The starting design is a 69-residue minibinder that lays strands, loops and a little helix against a B3/B4 tRNA-binding domain-containing protein from Methanopyri. Nothing here is measured in a lab: the structures and the effect of each mutation are all computed.

Target sequence: MKVEVHPEVRERDLRFAVVEVEGVDPGADPSDLVERKVAELRERFDLEGLKEDPIVRAYRDYLWDLGIDPTKTRPAGEALLRRALRGSFPRINAVVDCYNLASAEFRVPISCFDRNALVGDVLSIRPAEEGERMVDIAGEEVELDPRFVVVADGEGPISVSPYRDARRTRVVGSTRDVVLVAHGAPGVEGSHLVEALERAVEYLEAGAGASSASSVELI

Starting design: DDEDEAIVRAVVRDRVRPAAENGTVTMEKIDGEYKVIVISKDGDIFIFWIEVKEDGVKVDMISGNAVNN

Structure prediction before any mutation:
Amino acid sequence: MKVEVHPEVRERDLRFAVVEVEGVDPGADPSDLVERKVAELRERFDLEGLKEDPIVRAYRDYLWDLGIDPTKTRPAGEALLRRALRGSFPRINAVVDCYNLASAEFRVPISCFDRNALVGDVLSIRPAEEGERMVDIAGEEVELDPRFVVVADGEGPISVSPYRDARRTRVVGSTRDVVLVAHGAPGVEGSHLVEALERAVEYLEAGAGASSASSVELI
Amino acid sequence: DDEDEAIVRAVVRDRVRPAAENGTVTMEKIDGEYKVIVISKDGDIFIFWIEVKEDGVKVDMISGNAVNN
């Protein structure tokens, strides 16, 4: 899998991390891992301090710049951490649960794409084209413009960074190989994104059956 | 309560309209929040935690495919 980044993305001070993971099992049961890691998060963080966290603020500021109110649409990493702290960490399937743990821990939005649903061998990270469309995970059609940065495969957008993923590339019960993307925001260090995905791989190995992974690539 | 529930249902429908229309929707009020679970006919799950405030709503949403049914 090759990743190409349009120069304007870097001009917007946006970095991304990417990793390929093989042999995941959405049917696994990561309950022991989830319980242990949620307990660790509850000891490390508290709800009242989160809005002052520099990573949380970076993603909130970025959503504001995109015209999205981050109190009405919380950045995914922050939302997941808040759920852990309130005793309501969500359980979907083993793959989602595992990378959501890393997303919460690092306060970084992470997308996961079924490798077999990706079209072609190249992902491009680029501004959206005026009027470009994507069908999101809920089945809603989204119309985009160059203000937004997308991750795209050979058939078009698969994610609107950093908050919305496409339906066609989502993890399903038959998924075995995946590509993960950690979405940056202005002011978020590339090393933080790499560490988030390294942790996601560890959790996928421990809780979702993952058998191998590529090196995490900073884009 | 009835007004708050109507607001919550509208938020959910606006965010996941196809899934809400073809699937099951359950709502429960827990500790001052509304937990809403939408399960589409295709097994996709959307979990919302919505807090209704005087100045608007706070919404957390997580989604995925529920394969352990």
């Amino acid at each position: 899998m090759k990743v190409e980044v349009h120069p304007e993305v870097r001009e917007r001070d946006l970095r991304f991390a990417v990793v390929e993971v093989e042999g995941v099992d959405p049917g696994a049961d990561p309950s022991d891992l989830v319980e242990r890691k949620v307990a660790e998060l509850r000891e490390r963080f508290d709800l009242e301090g989160l809005k002052e966290d520099p990573i949380v603020r970076a993603y909130r500021d970025y959503l504001w710049d995109l015209g999205i109110d981050p109190t009405k649409t919380r950045p995914a990493g922050e939302a997941l951490l808040r759920r852990a702290l309130r005793g309501s960490f969500p359980r979907i399937n083993a793959v989602v649960d595992c990378y959501n743990l890393a997303s919460a821990e690092f306060r970084v939005p992470i997308s996961c794409f079924d490798r077999n649903a990706l079209v072609g061998d190249v992902l491009s990270i680029r501004p959206a084209e005026e009027g470009e469309r994507m069908v999101d995970i809920a089945g809603e059609e989204v119309e985009l413009d160059p203000r937004f940065v997308v991750v795209a495969d050979g058939e078009g957008p698969i994610s609107v960074s950093p908050y919305r993923d496409a339906r066609r590339t989502r993890v399903v019960g038959s998924t075995r190989d995946v590509v993960l993307v950690a979405h940056g925001a202005p002011g978020v260090e590339g090393s933080h994104l790499v560490e988030a995905l390294e942790r996601a791989v560890e959790y996928l190995e421990a809780g979702a059956g993952a058998s191998s992974a590529s090196s995490v690539e900073l884009i | 309560d009835d007004e708050d529930e109507a607001i919550v249902r509208a938020v959910v429908r606006d965010r996941v309209r196809p899934a809400a229309e073809n699937g099951t929707v359950t709502m429960e009020k827990i500790d001052g929040e509304y937990k809403v679970i939408v399960i589409s006919k295709d097994g996709d799950i959307f979990i919302f935690w919505i807090e209704v405030k005087e100045d608007g709503v706070k919404v957390d949403m997580i989604s995925g495919n529920a394969v352990n049914n």

The binder's third and fourth strands rest on target residues including Leu80, Pro90, Ile92 and Ile137, while its acidic side chains pair with the target's Arg74, Arg83, Arg86, Arg167 and Arg170. Each variant below mutates the binder and is compared with the parent sequence, the best design up to that point.

## Glutamate at 44

What follows from mutating aspartate 44 to glutamate? Asp44, on the third strand, forms salt bridges with the target's Arg167 and Arg170 and rests against the latter.

The mutation is predicted to impair binding. Glu44 keeps the same contacts, so they do not explain the drop.

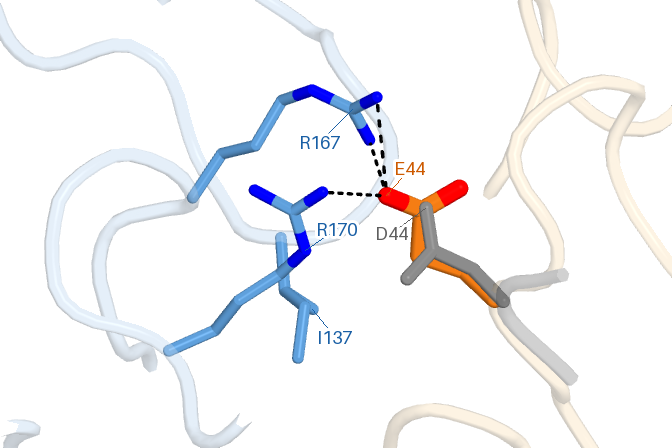
Aspartate 44 (gray) to glutamate (orange), with the target's Ile137, Arg167 and Arg170 (blue). The close-ups each come from a single predicted structure, whose polar contacts are dashed; only those that persist from model to model count as bonds in the text.

## Glutamate at 67

How does valine 67 to glutamate fare? This loop residue lies against the target's Pro26, Asn93 and Gly173.

Computed binding stays about level. Glu67 only grazes Gly173, which suggests that the valine's packing contributes little.

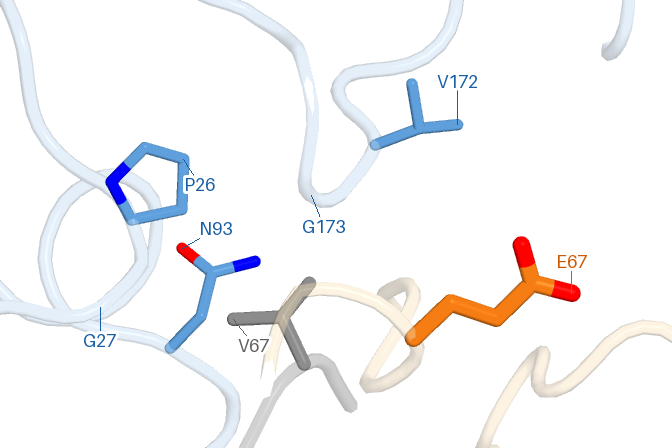
Valine 67 to glutamate, near the target's Pro26, Asn93 and Gly173.

## Phenylalanine at 65

Asn65, on the fourth strand, makes a backbone hydrogen bond with the target's Asn93 and touches Val172. What does asparagine 65 to phenylalanine do?

It is predicted to be severely damaging, and no reliable bound arrangement emerges. A bulky ring may not fit where the small polar residue sits.

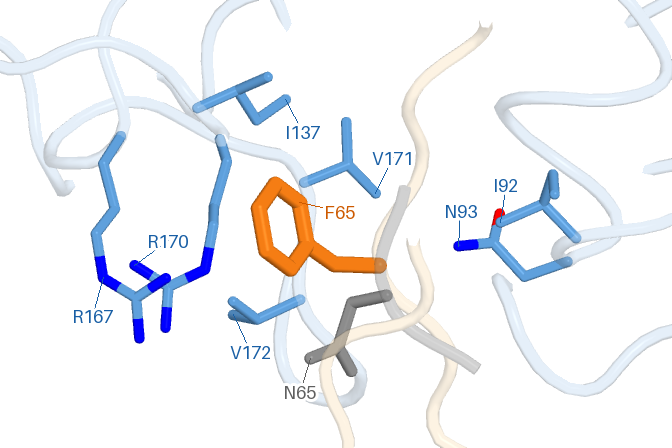
Asparagine 65 to phenylalanine, with target residues including Asn93 and Val172.

## Aspartate at 33

What is the effect of glutamate 33 to aspartate? From the second strand, Glu33 pairs with Arg83 and Arg86 on a target helix and leans on Arg86.

Computed binding falls steeply, leaving the binder's placement uncertain. The charge is unchanged, so the shorter side chain probably struggles to reach the arginines.

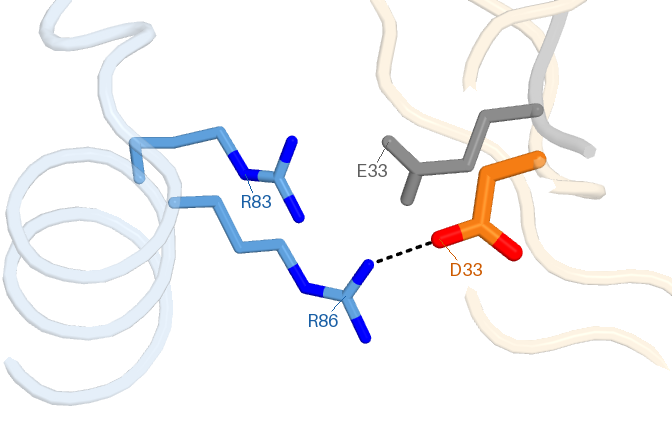
Glutamate 33 to aspartate, beside the target's Arg83 and Arg86.

## Serine at 60

Asp60, on the fourth strand, touches the target's Arg74 and Ala79 and forms salt bridges with Arg74 and Arg83. How does aspartate 60 to serine compare?

The variant is predicted to bind far more weakly and has no dependable docked structure. Neutral serine presumably cannot replace a negative charge between the arginines.

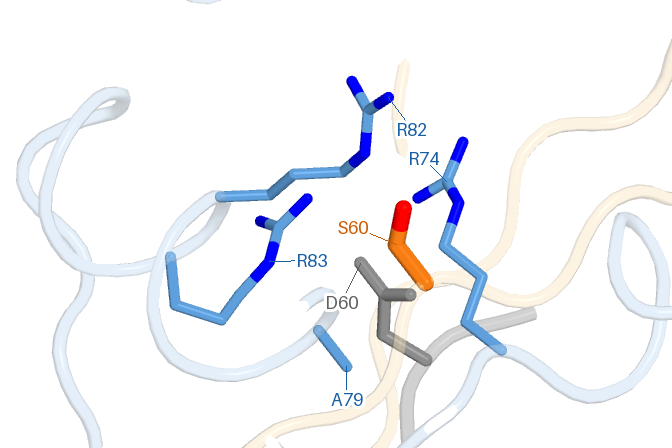
Aspartate 60 to serine, overlaid on the earlier design's pose, with the target's Arg74, Ala79, Arg82 and Arg83.

## Tyrosine at 46

What happens with phenylalanine 46 to tyrosine? This third-strand ring sits against Ile137 and Ala138 in a target loop.

Computed binding goes down. Tyr46 still touches Ala138 but trades packing on Ile137 for a hydrogen bond to its backbone, apparently a poor exchange.

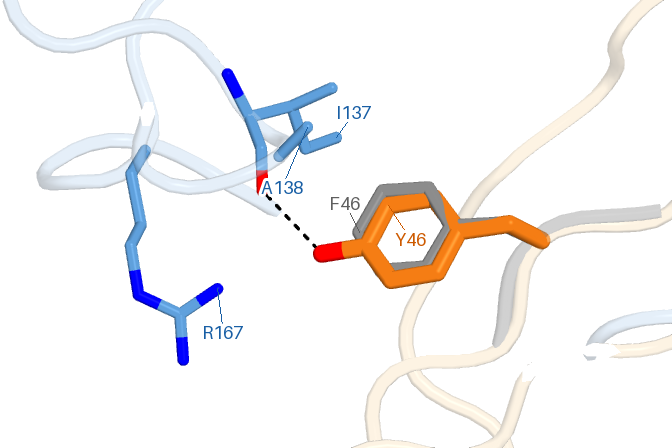
Phenylalanine 46 to tyrosine, with the target's Ile137, Ala138 and Arg167.

## Tryptophan at 60

What about aspartate 60 to tryptophan, which puts a large ring where the acid meets the target's Arg74, Ala79 and Arg83?

This is predicted to impair binding badly, and the complex cannot be modelled with confidence. Since small and large neutral replacements both fare poorly, the missing charge is the likely common cause.

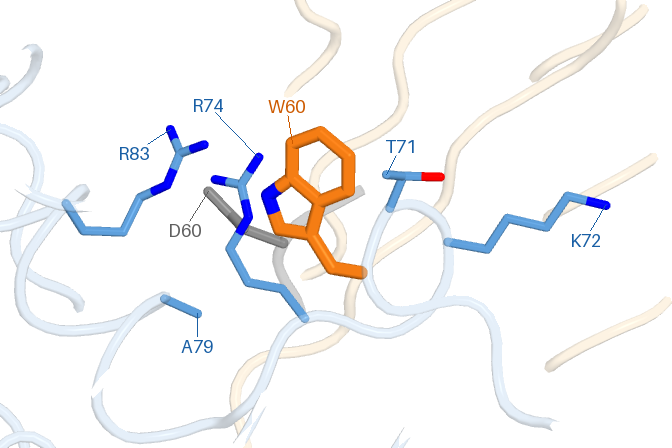
Aspartate 60 to tryptophan, with target residues including Arg74, Ala79 and Arg83.

## Lysine at 46

How does phenylalanine 46 to lysine affect a position that contacts the target's Ile137 and Ala138?

Computed binding drops sharply, with no trustworthy placement of the binder. A flexible, positive side chain seems ill suited to a nonpolar patch on an arginine-rich surface.

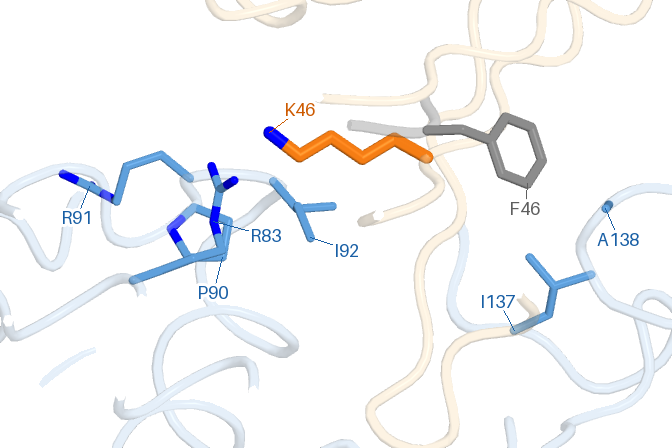
Phenylalanine 46 to lysine, with target residues including Ile92, Ile137 and Ala138.

## Phenylalanine at 45

Ile45, on the third strand, rests on the target's Ile92. What comes of isoleucine 45 to phenylalanine?

The mutation is predicted to be highly damaging, and the binding arrangement becomes uncertain. The ring may be too large, or may support the strand less well than branched isoleucine.

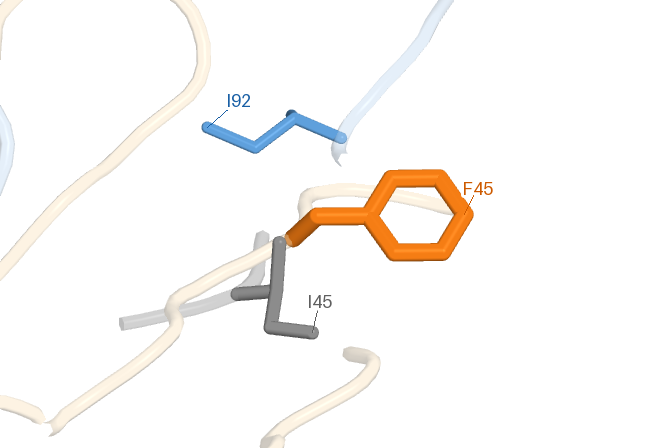
Isoleucine 45 to phenylalanine, beside the target's Ile92.

## Leucine at 46

What does phenylalanine 46 to leucine do, swapping the ring on the target's Ile137 and Ala138 for a smaller hydrophobic group?

It is predicted to impair binding. Leu46 touches Ala138 but not Ile137, and the binder's Pro18 loses contact with the target's Glu140. As with tyrosine, lost packing on Ile137 is a plausible cause.

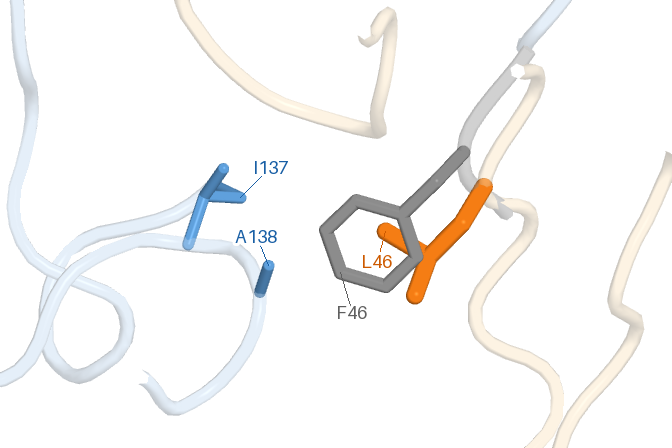
Phenylalanine 46 to leucine, with the target's Ile137 and Ala138.

## Leucine at 67

How does valine 67 to leucine play out in the loop beside the target's Pro26, Asn93 and Gly173?

The mutation is predicted to be tolerated, with no clear gain, and the parent sequence stays. Leu67 shifts to the target's Pro26 and Gly27. Together with the glutamate variant, this suggests a permissive position.

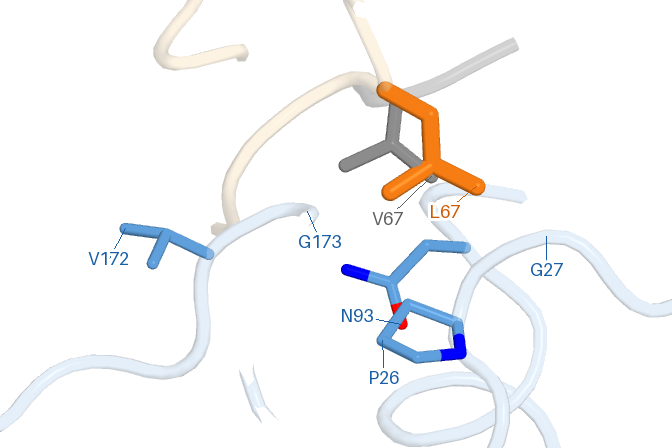
Valine 67 to leucine, with target residues including Pro26, Gly27 and Gly173.

## Isoleucine at 15

Arg15, in the first helix, only brushes the target's Lys72, Thr73, Ala138 and Glu140. What results from arginine 15 to isoleucine?

Computed binding goes down. Ile15 keeps faint contact with Ala138 and Glu140 alone, and the binder's Pro18 comes off Glu140. The long arginine may help position this region, though such light contacts make that uncertain.

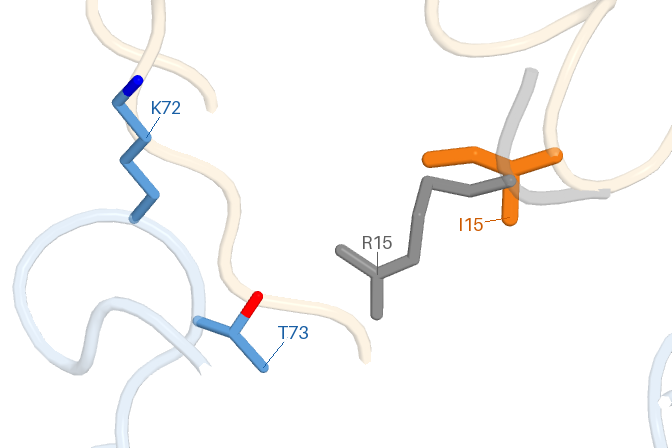
Arginine 15 to isoleucine, near the target's Lys72 and Thr73.

## Phenylalanine at 47

What follows from isoleucine 47 to phenylalanine? This third-strand residue lies against the target's Ile92.

The mutation is predicted to improve binding, and the variant becomes the parent sequence. Phe47 reaches the target's Pro90 as well as Ile92, so the ring probably covers more of this hydrophobic patch.

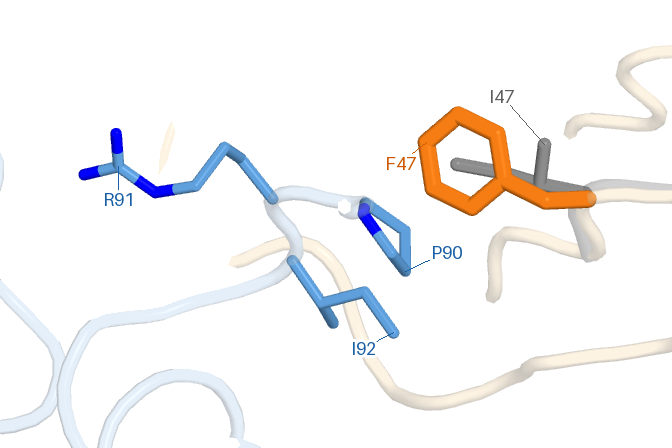
Isoleucine 47 to phenylalanine, with the target's Pro90, Arg91 and Ile92.

## Tyrosine at 58

Lys58, on the fourth strand, makes only glancing contact with the target's Thr71 and Arg74. How does lysine 58 to tyrosine fare?

Computed binding goes up, and Tyr58 joins Phe47 in the parent sequence. The ring settles against Thr71 and Arg74. Both the added packing and the removal of a positive charge near an arginine may help.

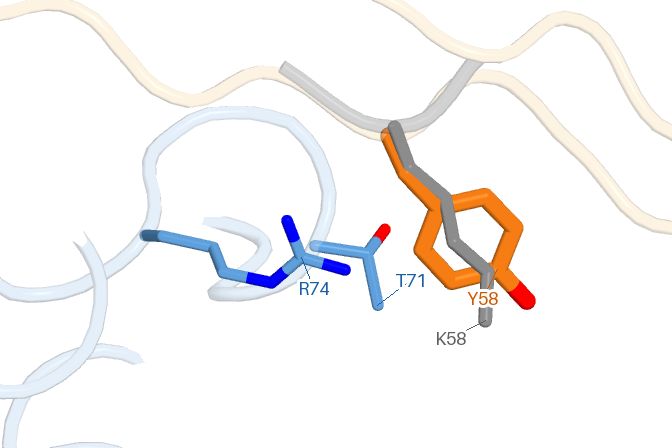
Lysine 58 to tyrosine, beside the target's Thr71 and Arg74.

## Phenylalanine at 49

What is the effect of tryptophan 49 to phenylalanine? On the third strand, Trp49 spans the target's Arg83, Ser88 and Pro90.

The change is predicted to be damaging. Phe49 keeps Arg83 and Ser88 but misses Pro90, suggesting that the larger ring's reach matters. Elsewhere, the binder's Arg17 gains a backbone hydrogen bond with the target's Glu140, and its Ile62 meets Arg83, evidently without making up the loss.

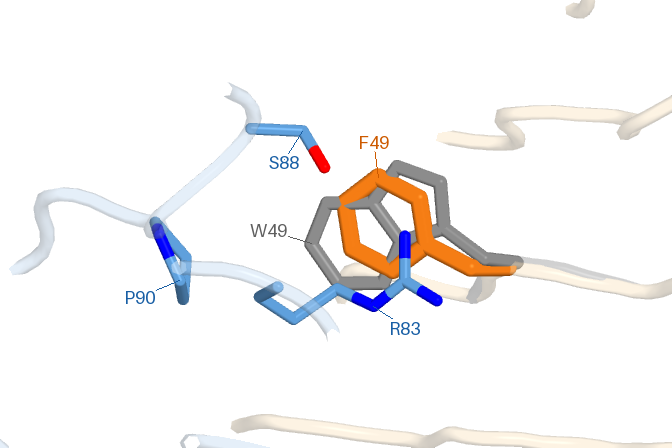
Tryptophan 49 to phenylalanine, with the target's Arg83, Ser88 and Pro90.

## Glutamate at 42

Asp42, in a loop, forms a salt bridge with the target's Arg167. What does aspartate 42 to glutamate do?

Computed binding is essentially unchanged, and the mutation is not kept. Glu42 retains the bridge and also leans on Arg167, while the binder's Arg15 loses a hydrogen bond to the target's Thr73. The loop seems to accommodate either acid.

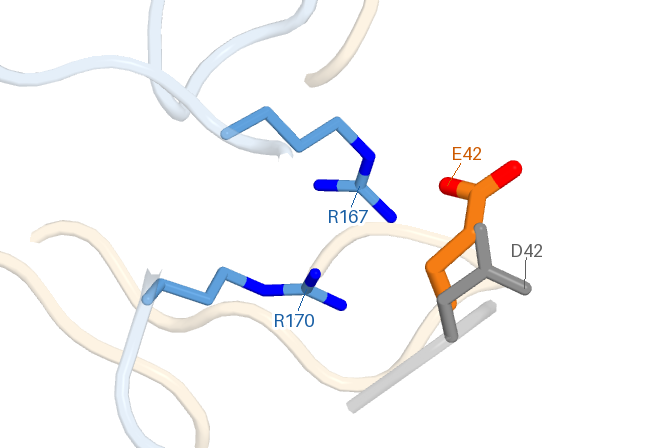
Aspartate 42 to glutamate, near the target's Arg167 and Arg170.

## What this target wants

The best design carries isoleucine 47 to phenylalanine and lysine 58 to tyrosine. It has a confidently modelled interface and is predicted to bind far better than the start.

Final design: DDEDEAIVRAVVRDRVRPAAENGTVTMEKIDGEYKVIVISKDGDIFFFWIEVKEDGVYVDMISGNAVNN

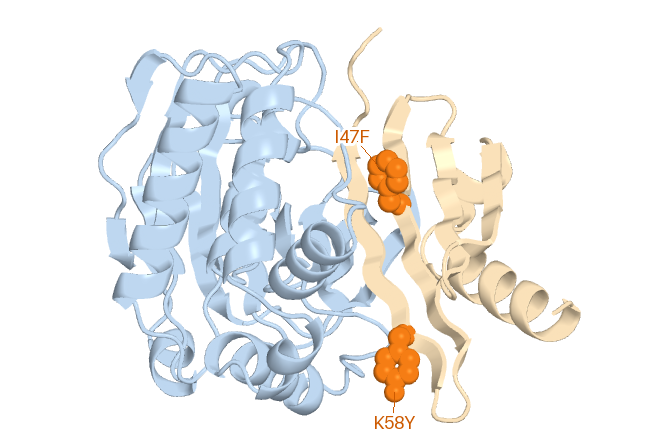
The final complex, with the target pale blue, the binder pale orange and the mutated side chains as orange spheres.

In this model, the binder's Val59 also forms backbone hydrogen bonds with the target's Thr71 and Arg74, its Glu51 pairs with Arg86, and its Arg15 hydrogen-bonds to Lys72 and Thr73.

The predictions favor acids facing the target's arginines: Glu33 for Arg83 and Arg86, Asp60 for Arg74 and Arg83, and Asp44 for Arg167 and Arg170. Length appears to matter at 33 and 44, whereas position 42 takes either acid.

They also favor particular aromatics on the binder's strands: Phe46 on the target's Ile137 and Ala138, Phe47 on Pro90 and Ile92, Trp49 reaching from Arg83 to Pro90, and Tyr58 on Thr71 and Arg74. Binder position 67 looks flexible in its requirements, while Arg15, Ile45 and Asn65 are best retained. The computed results argue against neutralizing position 60, placing phenylalanine at 45 or 65, shrinking the ring at 49, or substituting tyrosine, leucine or especially lysine at 46.